The target is a bacterial VOC family protein, with this sequence: MVTIGINAGPIFKFNEAISLMIPCKDQTEIDYYWEALTSDGGQESVCGWLKDKYGLSWQVCPENWAELNKRPGAFKKMMGMKKIIIADF

The starting antibody Fv, its heavy (HC) and light (LC) chains each numbered sequentially, was: VH: QVQLKESGPGLVAPSQSLSITCTVSGFELSSHLFHWVRQPPGKGLEWLGIILKGGATNYDSALMSRLSISKDNSKSQVFLKMNSLQSTDTAMYYCASSSISGNRITVYWGQGTLVTVSA VL: DVLMTQTPLSLPVSLGDQASISCRSSQIYSDLILMSDLEWYLQKPGQSPKLLIYKASTRQSGVPDRFSGSGSGTDFTLKISGVEAEDLGVYYCFQHSIISNTFGGGTQLEIK

Predicted structure:
């Protein structure tokens, strides 16, 4: 698959309908990608979402989310987070 | 005026741990990210890991189980720790900083410190 | 993992020659998605590496215009027009992105 990027200026913008997902094995990886993508013009969002400096949306999430989501109140806890903190589940 | 200077143990026995300190002057640690890089004698550069401005870290996948990078902003120091040393870990060890401001990139390298792993 | 294959390993030149050094990545890079940067460094004997080129083609401040970088995707080239004695040493390409950080194996530029 070949991806071709086009710099079209303000005519086209990214939105949250398209995002890239990064499944992380532990908190170290979550912290790294979160900082790497939000630095230098990116924006934090909720539930592990962020926008990078180009406006592209990302989801930085635990690879074991399916397991974490079985715990009582897990989804509500995640809705209260920006960067996901595994230990808070 | 900017200086990065690595300070390490010189000679280390196999199976022991390596600790290297990169002492920084001329700028605040929180404004730069840092790489650790090594170079075995007569060989090329090998990337070891990175610590971002906020302290998040990432490592070479083959070495990550033995590496730890940290920093102390108040002391202007960046640290590398490597466990379970082998003779193949003999190398010159460098810290390098990077920052982007506007259209310009700023990159500084320390002079390196030689670590020899020998019985 | 990403591999950076650098050729040639050794490049003998005469002063005044043009030199060309190649760096090939095992994976395609996209500046817009992976925030990839391809850098070129020169390491002179007994010295730390110095940055020459970043973003594949942008010269660092203070680097002579006889150095030029080009390429995208998987294939990158550093050219030196009119090699001078101060240009001798080992050249490394370095790729870094949010997912990987890798040096090429190095190219020694030396006098014939």
């Amino acid at each position: 698959m070949v991806t071709i990027g086009i710099n079209a200026g303000p005519i086209f913008k990214f939105n949250e309908a398209i995002s890239l997902m990064i499944p992380c094995k532990d908190q170290t990886e979550i912290d790294y990608y979160w900082e790497a993508l939000t630095s230098d013009g990116g924006q934090e969002s909720v539930c592990g979402w962020l926008k990078d400096k180009y406006g592209l949306s990302w989801q930085v999430c635990p690879e074991n989310w399916a397991e974490l989501n079985k715990r009582p109140g897990a989804f509500k806890k995640m809705m209260g987070m920006k960067k996901i903190i595994i230990a808070d589940f | 005026q900017v200086q990065l200077k690595e300070s390490g143990p010189g000679l280390v026995a196999p199976s022991q741990s390596l600790s290297i300190t990169c002492t920084v002057s001329g700028f605040e640690l929180s404004s730069h990210l840092f790489h650790w890089v090594r170079q075995p004698p007569g060989k090329g550069l090998e990337w070891l890991g990175i610590i971002l401005k906020g302290g998040a870290t990432n490592y070479d996948s083959a070495l990550m189980s033995r590496l730890s990078i940290s920093k102390d902003n108040s002391k202007s120091q960046v640290f590398l720790k490597m466990n379970s040393l082998q003779s193949t870990d003999t190398a010159m060890y460098y810290c390098a900083s990077s920052s982007i401001s506007g259209n310009r990139i700023t990159v500084y390298w320390g002079q390196g410190t030689l670590v020899t792993v020998s019985a | 993992d990403v591999l950076m294959t650098q050729t040639p390993l050794s490049l003998p030149v005469s002063l005044g020659d043009q030199a060309s050094i190649s760096c090939r990545s095992s994976q395609i890079y996209s500046d817009l998605i992976l925030m990839s940067d391809l850098e070129w460094y020169l390491q002179k004997p007994g010295q730390s590496p110095k940055l020459l080129i970043y973003k594949a083609s942008t010269r660092q401040s203070g680097v002579p215009d006889r150095f030029s970088g080009s390429g995208s995707g998987t294939d990158f080239t550093l050219k030196i027009s009119g090699v001078e004695a101060e240009d001798l040493g080992v050249y490394y390409c370095f790729q870094h992105s949010i997912i990987s950080n890798t040096f090429g194996g190095g190219t020694q530029l030396e006098i014939k």

All the structures and binding effects described here were predicted by computation, and none was measured.

The first design combined HC L52I, LC L32F and LC I98M. HC L52 had rested against target Y32, E35 and A36, LC L32 against target Y54, and LC I98 against target L37 and W58. The result was a far poorer predicted binder. No reliable pose emerged, so the contacts could not explain the loss.

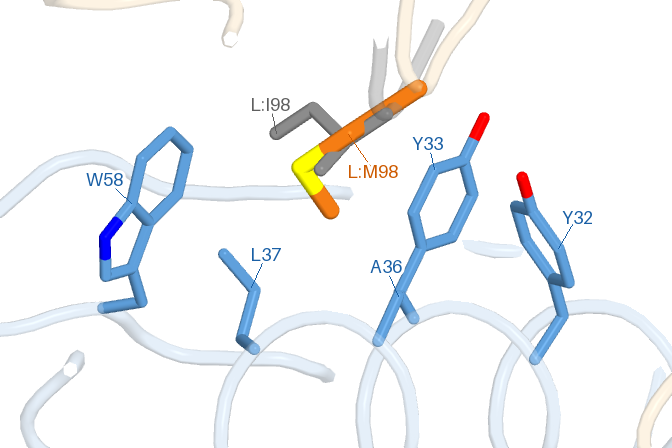
LC I98M near target Y32, Y33, A36, L37 and W58, with the old side chain gray, the new one orange and the target blue. These views use one predicted model apiece and draw its polar contacts as dashes; the discussion ignores those that don't recur across predictions.

Next came HC G54V, at a glycine whose backbone hydrogen-bonded to target E35, with LC L32I, at the leucine on target Y54. The modelled interface deteriorated. Both contacts survived and the valine added packing on E35, but LC M35 lost touch with Y54. Either branched replacement may have fitted awkwardly.

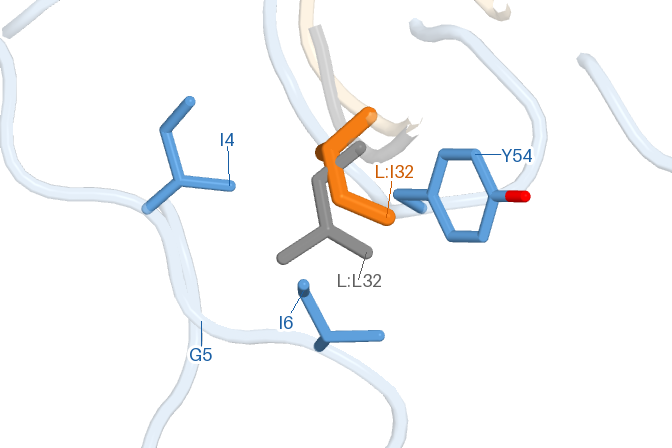
LC L32I beside target I4, G5, I6 and Y54.

HC N58K changed an asparagine that lay against target Y32. This design was more likely to bind, by the model, and became the parent sequence. The lysine kept that packing and added a hydrogen bond to target Y33, probably because its longer side chain could reach the second tyrosine.

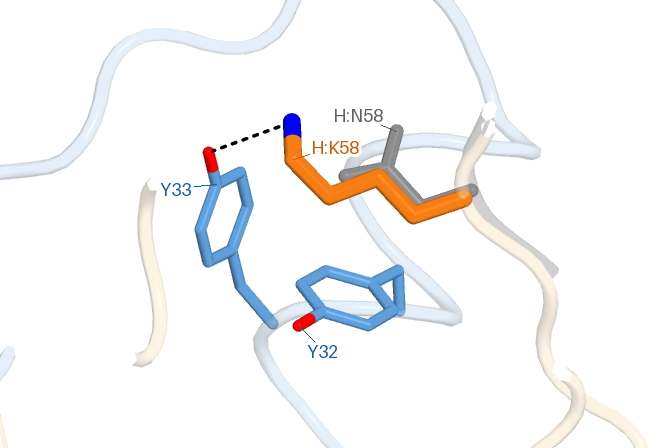
HC N58K with target Y32 and Y33.

HC T57L replaced a threonine that only grazed target T28 and Y32. Predicted binding was essentially unchanged, and the parent sequence stayed. The leucine was just as peripheral, so its greater hydrophobicity apparently had little to act on.

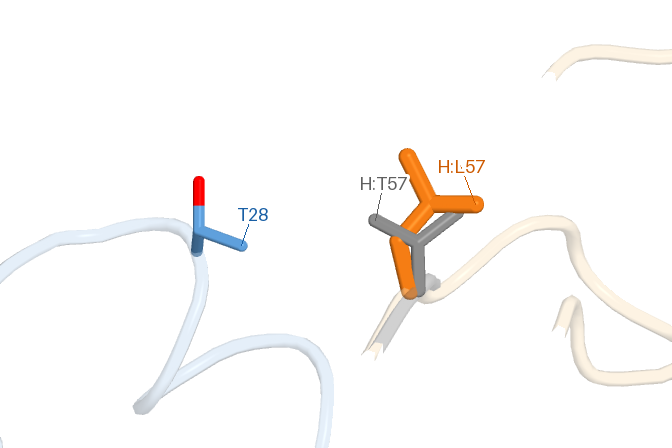
HC T57L near target T28.

LC L32I was then tried alone, where the leucine now touched target I6 and Y54. The modelled interface held about level, and the mutation was not kept. Isoleucine retained Y54 and traded I6 for target N7, seemingly an even exchange. That cast some suspicion on HC G54V in the earlier pair, although the parent sequence had since changed.

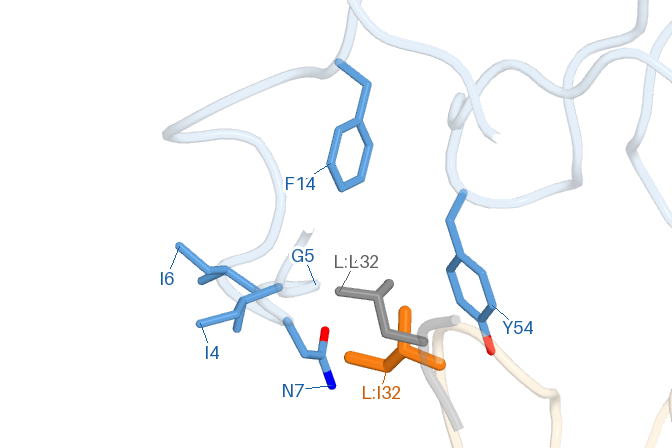
LC L32I among target I4, G5, I6, N7, F14 and Y54.

HC T57L returned alongside LC D31E, at positions that skimmed target T28 and Y32, and target Y54, respectively. The design was neither a better nor a poorer predicted binder, and was set aside. Both contacts remained marginal, suggesting that lengthening the acid did little to engage the tyrosine.

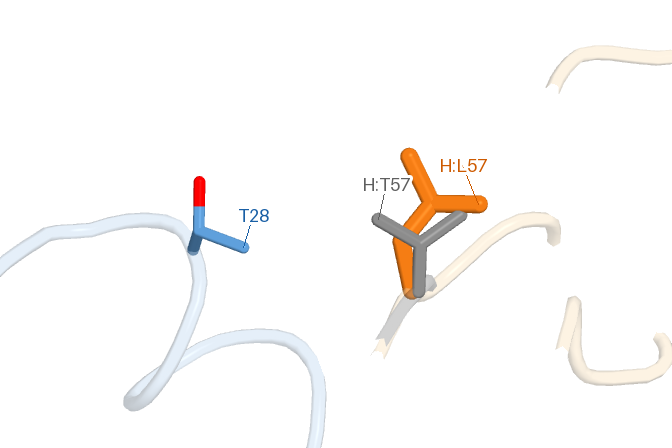
HC T57L and target T28.

The following design paired HC L52Y, at the leucine on target Y32, E35 and A36, with LC I33H, at an isoleucine on target T3. It was much less likely to bind, by the model. The tyrosine kept the same neighbours, but the pose shifted and the histidine only brushed target G5 and Y54. LC M35 lost target D52 and Y54, while LC L34 picked up Y54 and LC I98 reached target A36. A bulky ring against the target helix may have displaced the antibody, though the histidine could also have been responsible.

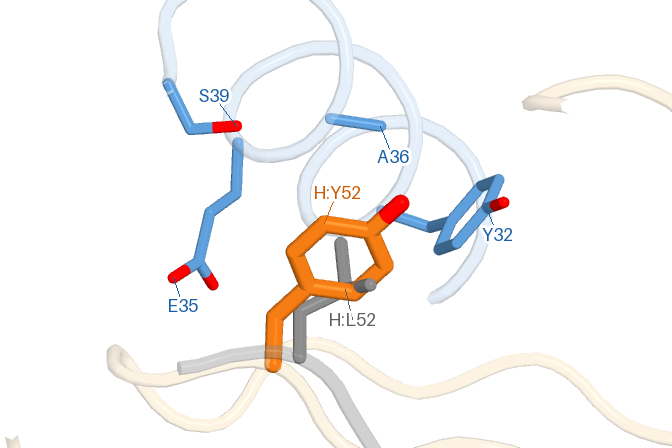
HC L52Y against target Y32, E35, A36 and S39.

HC L52I altered the same leucine, together with HC G55N at a glycine in faint contact with target E35. The modelled interface deteriorated sharply. Both positions kept their contacts, yet HC K53 lost a salt bridge to target D40 and LC M35 left target Y54. Branching near the backbone at position 52, or losing a flexible glycine, might have strained CDR-H2.

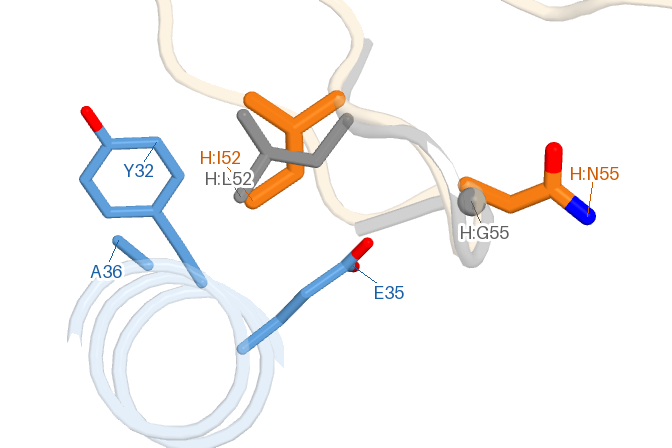
HC L52I and HC G55N with target Y32, E35 and A36.

Another design brought together HC A56G, HC T57L and LC I99F. The alanine had packed on target D31, Y32 and E35 and made a backbone hydrogen bond to E35. The threonine had barely met target T28 and Y32, and the isoleucine had barely met target Y33. This was a better predicted binder, and all three mutations entered the parent sequence.

The phenylalanine now lay against target I22, Y33 and W58, and LC I98 gained target A36. The glycine gave up the alanine's packing but kept the hydrogen bond, while the leucine stayed peripheral. An aromatic ring filling a hydrophobic patch is an appealing explanation, but its contribution was not separated from the glycine's.

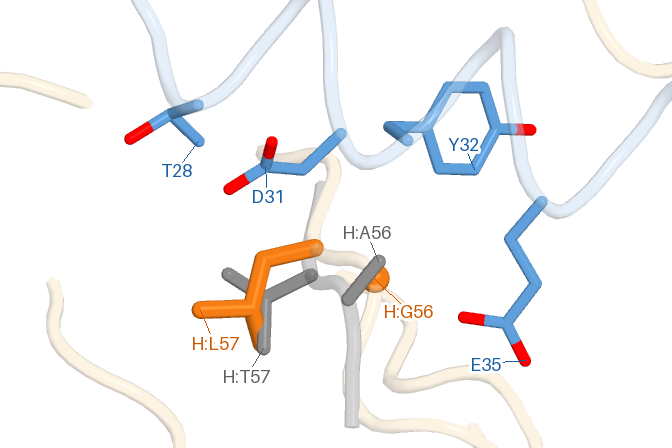
HC A56G and HC T57L near target T28, D31, Y32 and E35.

HC K53R was combined with LC L34I. The lysine had a backbone hydrogen bond to target E35 and a salt bridge to target D40, whereas the leucine had no lasting contact. By the model, binding was about as likely as before, so neither was adopted. Arginine preserved both interactions, as suits another long cation. In a shifted pose, the isoleucine met target L37, D52, K53 and Y54, and LC M35 met target A36. Why this extra packing brought no gain was unclear.

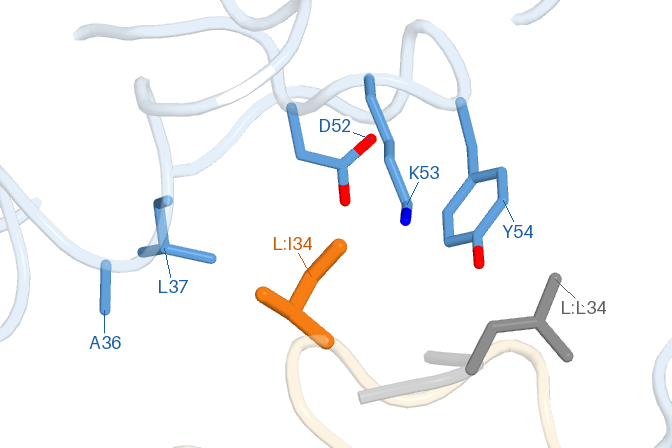
LC L34I with target A36, L37, D52, K53 and Y54, the old binder laid onto the new pose.

Then came HC L52I, HC G55T and LC S97A. The leucine still sat on target Y32, E35 and A36, the glycine's backbone now bonded to E35, and the serine was at the fringe of Y32. The design was a much poorer predicted binder. The pose moved, but all these contacts persisted and offered no clear explanation. Every design that replaced HC L52 had fared badly, hinting that its shape mattered, though it was never changed alone.

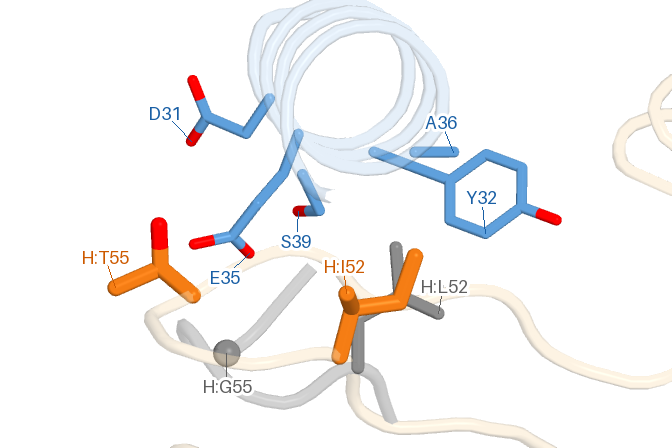
HC L52I and HC G55T beside target D31, Y32, E35, A36 and S39.

LC S36A removed the hydroxyl from a serine with no stable target contact. The modelled interface was of much the same quality, and the parent sequence stood. The alanine likewise stayed clear of the target, and LC L32 lost its contact with target G5 at no evident cost.

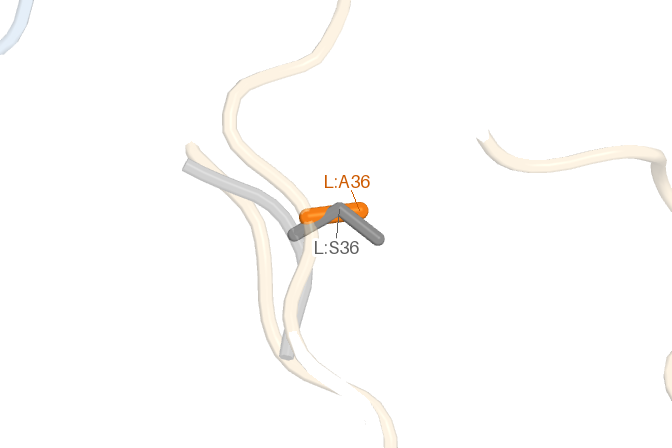
LC S36A, with no target residue close enough to be drawn.

HC G54S, at a glycine bonded through its backbone to target E35, was tried with LC I98H. That isoleucine had packed on target A36 and L37 and made a backbone hydrogen bond to target Y32. The pair made binding far less likely, by the model. Both hydrogen bonds remained and the serine added packing on E35, but the histidine lost L37. A polar ring may have suited this hydrophobic spot poorly, although the serine could have shared the blame.

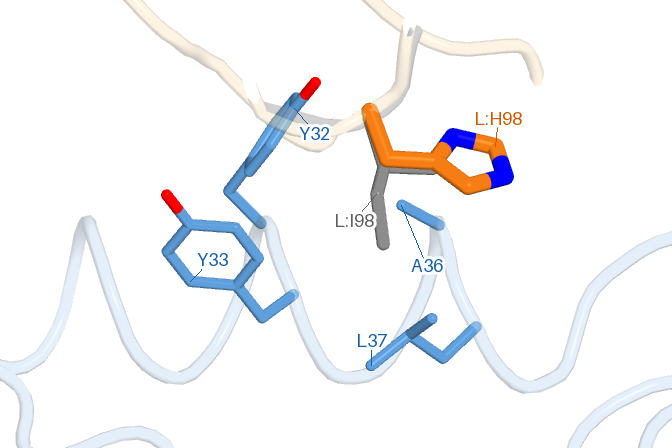
LC I98H with target Y32, Y33, A36 and L37.

The next pair was HC G54K, at that same glycine, and LC M35K, at a methionine by then only loosely touching target L37 and D52. The modelled interface improved, and the parent sequence took both lysines. LC K35 formed a salt bridge with D52 and packed on it and target Y54, while HC K54 kept the backbone bond to target E35 and also lay against it. LC D31 gained a hydrogen bond to Y54, and LC I98 lost target A36.

Positive charge near two acidic residues plausibly helped, though neither lysine was tested alone. Valine and serine had also packed on E35, so that contact by itself was probably not the reason.

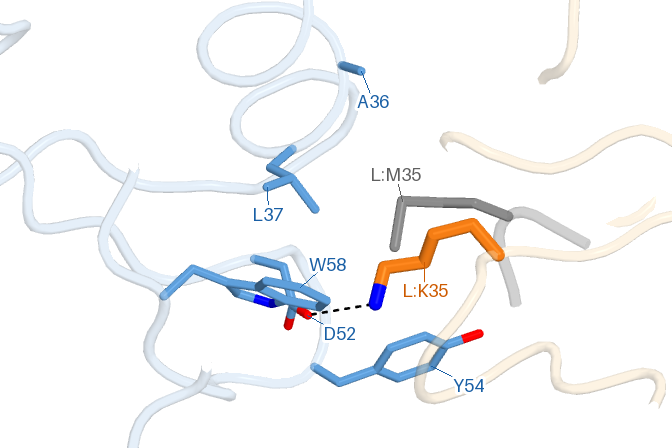
LC M35K with target A36, L37, D52, Y54 and W58.

HC G56E put a glutamate in place of another glycine whose backbone bonded to target E35. This single mutation gave a far poorer predicted binder. The glutamate packed on target D31, Y32 and E35, bringing its negative charge close to that of E35. Although HC K54 gained a salt bridge to E35, the backbone bonds from HC positions 53 through 56 all disappeared. Alanine had allowed a backbone bond here, so repulsion and added bulk probably broke the loop's hold.

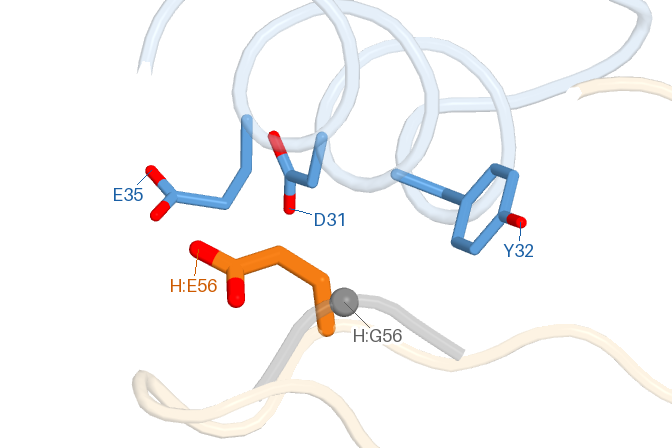
HC G56E next to target D31, Y32 and E35.

HC K53N, LC L32W and LC F99L were introduced together. The lysine's backbone had bonded to target E35, the leucine had touched target G5, F14 and Y54, and the phenylalanine had rested on target I22 and Y33. The design was less likely to bind, by the model, and was not kept. The asparagine and tryptophan preserved their predecessors' contacts, but LC L99 hardly reached Y33. LC D31 also lost its hydrogen bond to Y54, and LC I33 left target L20. Like isoleucine before it, leucine seemed too small to fill the patch at position 99, though the other mutations may have contributed.

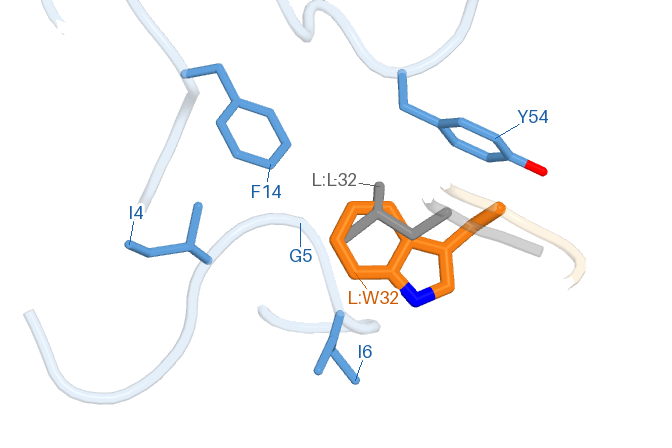
LC L32W among target I4, G5, I6, F14 and Y54.

The best design overall carried HC G54K, A56G, T57L and N58K with LC M35K and I99F. It was a far better predicted binder than the start, with a confidently modelled interface.

Its sequence was: VH: QVQLKESGPGLVAPSQSLSITCTVSGFELSSHLFHWVRQPPGKGLEWLGIILKKGGLKYDSALMSRLSISKDNSKSQVFLKMNSLQSTDTAMYYCASSSISGNRITVYWGQGTLVTVSA VL: DVLMTQTPLSLPVSLGDQASISCRSSQIYSDLILKSDLEWYLQKPGQSPKLLIYKASTRQSGVPDRFSGSGSGTDFTLKISGVEAEDLGVYYCFQHSIFSNTFGGGTQLEIK

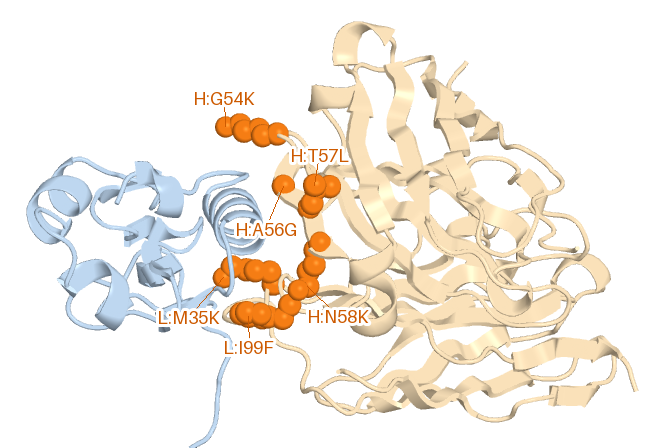
The whole final complex, with the target pale blue, the binder pale orange and the side chains that differ from the start as orange spheres.

What the predictions favored on this target was a CDR-H2 loop holding target E35 through the backbone of HC residues 53 to 56. That went with glycines at HC 55 and 56, leucine at HC 52 against the helix, and lysine at HC 54. Lysine at HC 58, reaching target Y33, was the one gain traced to a single mutation.

On the LC, they favored phenylalanine at 99 on target I22 and Y33, isoleucine at 98 on target L37, and lysine at 35 paired with target D52, all judged from combined mutations. Around target Y54, LC D31 supplied a hydrogen bond and LC 32 accepted leucine or isoleucine, while the changes tried at HC 57 and LC 36 mattered little. The predictions argued most directly against an acidic side chain at HC 56 and, less certainly, against replacing HC L52, HC G55 or LC I98, or shrinking LC F99.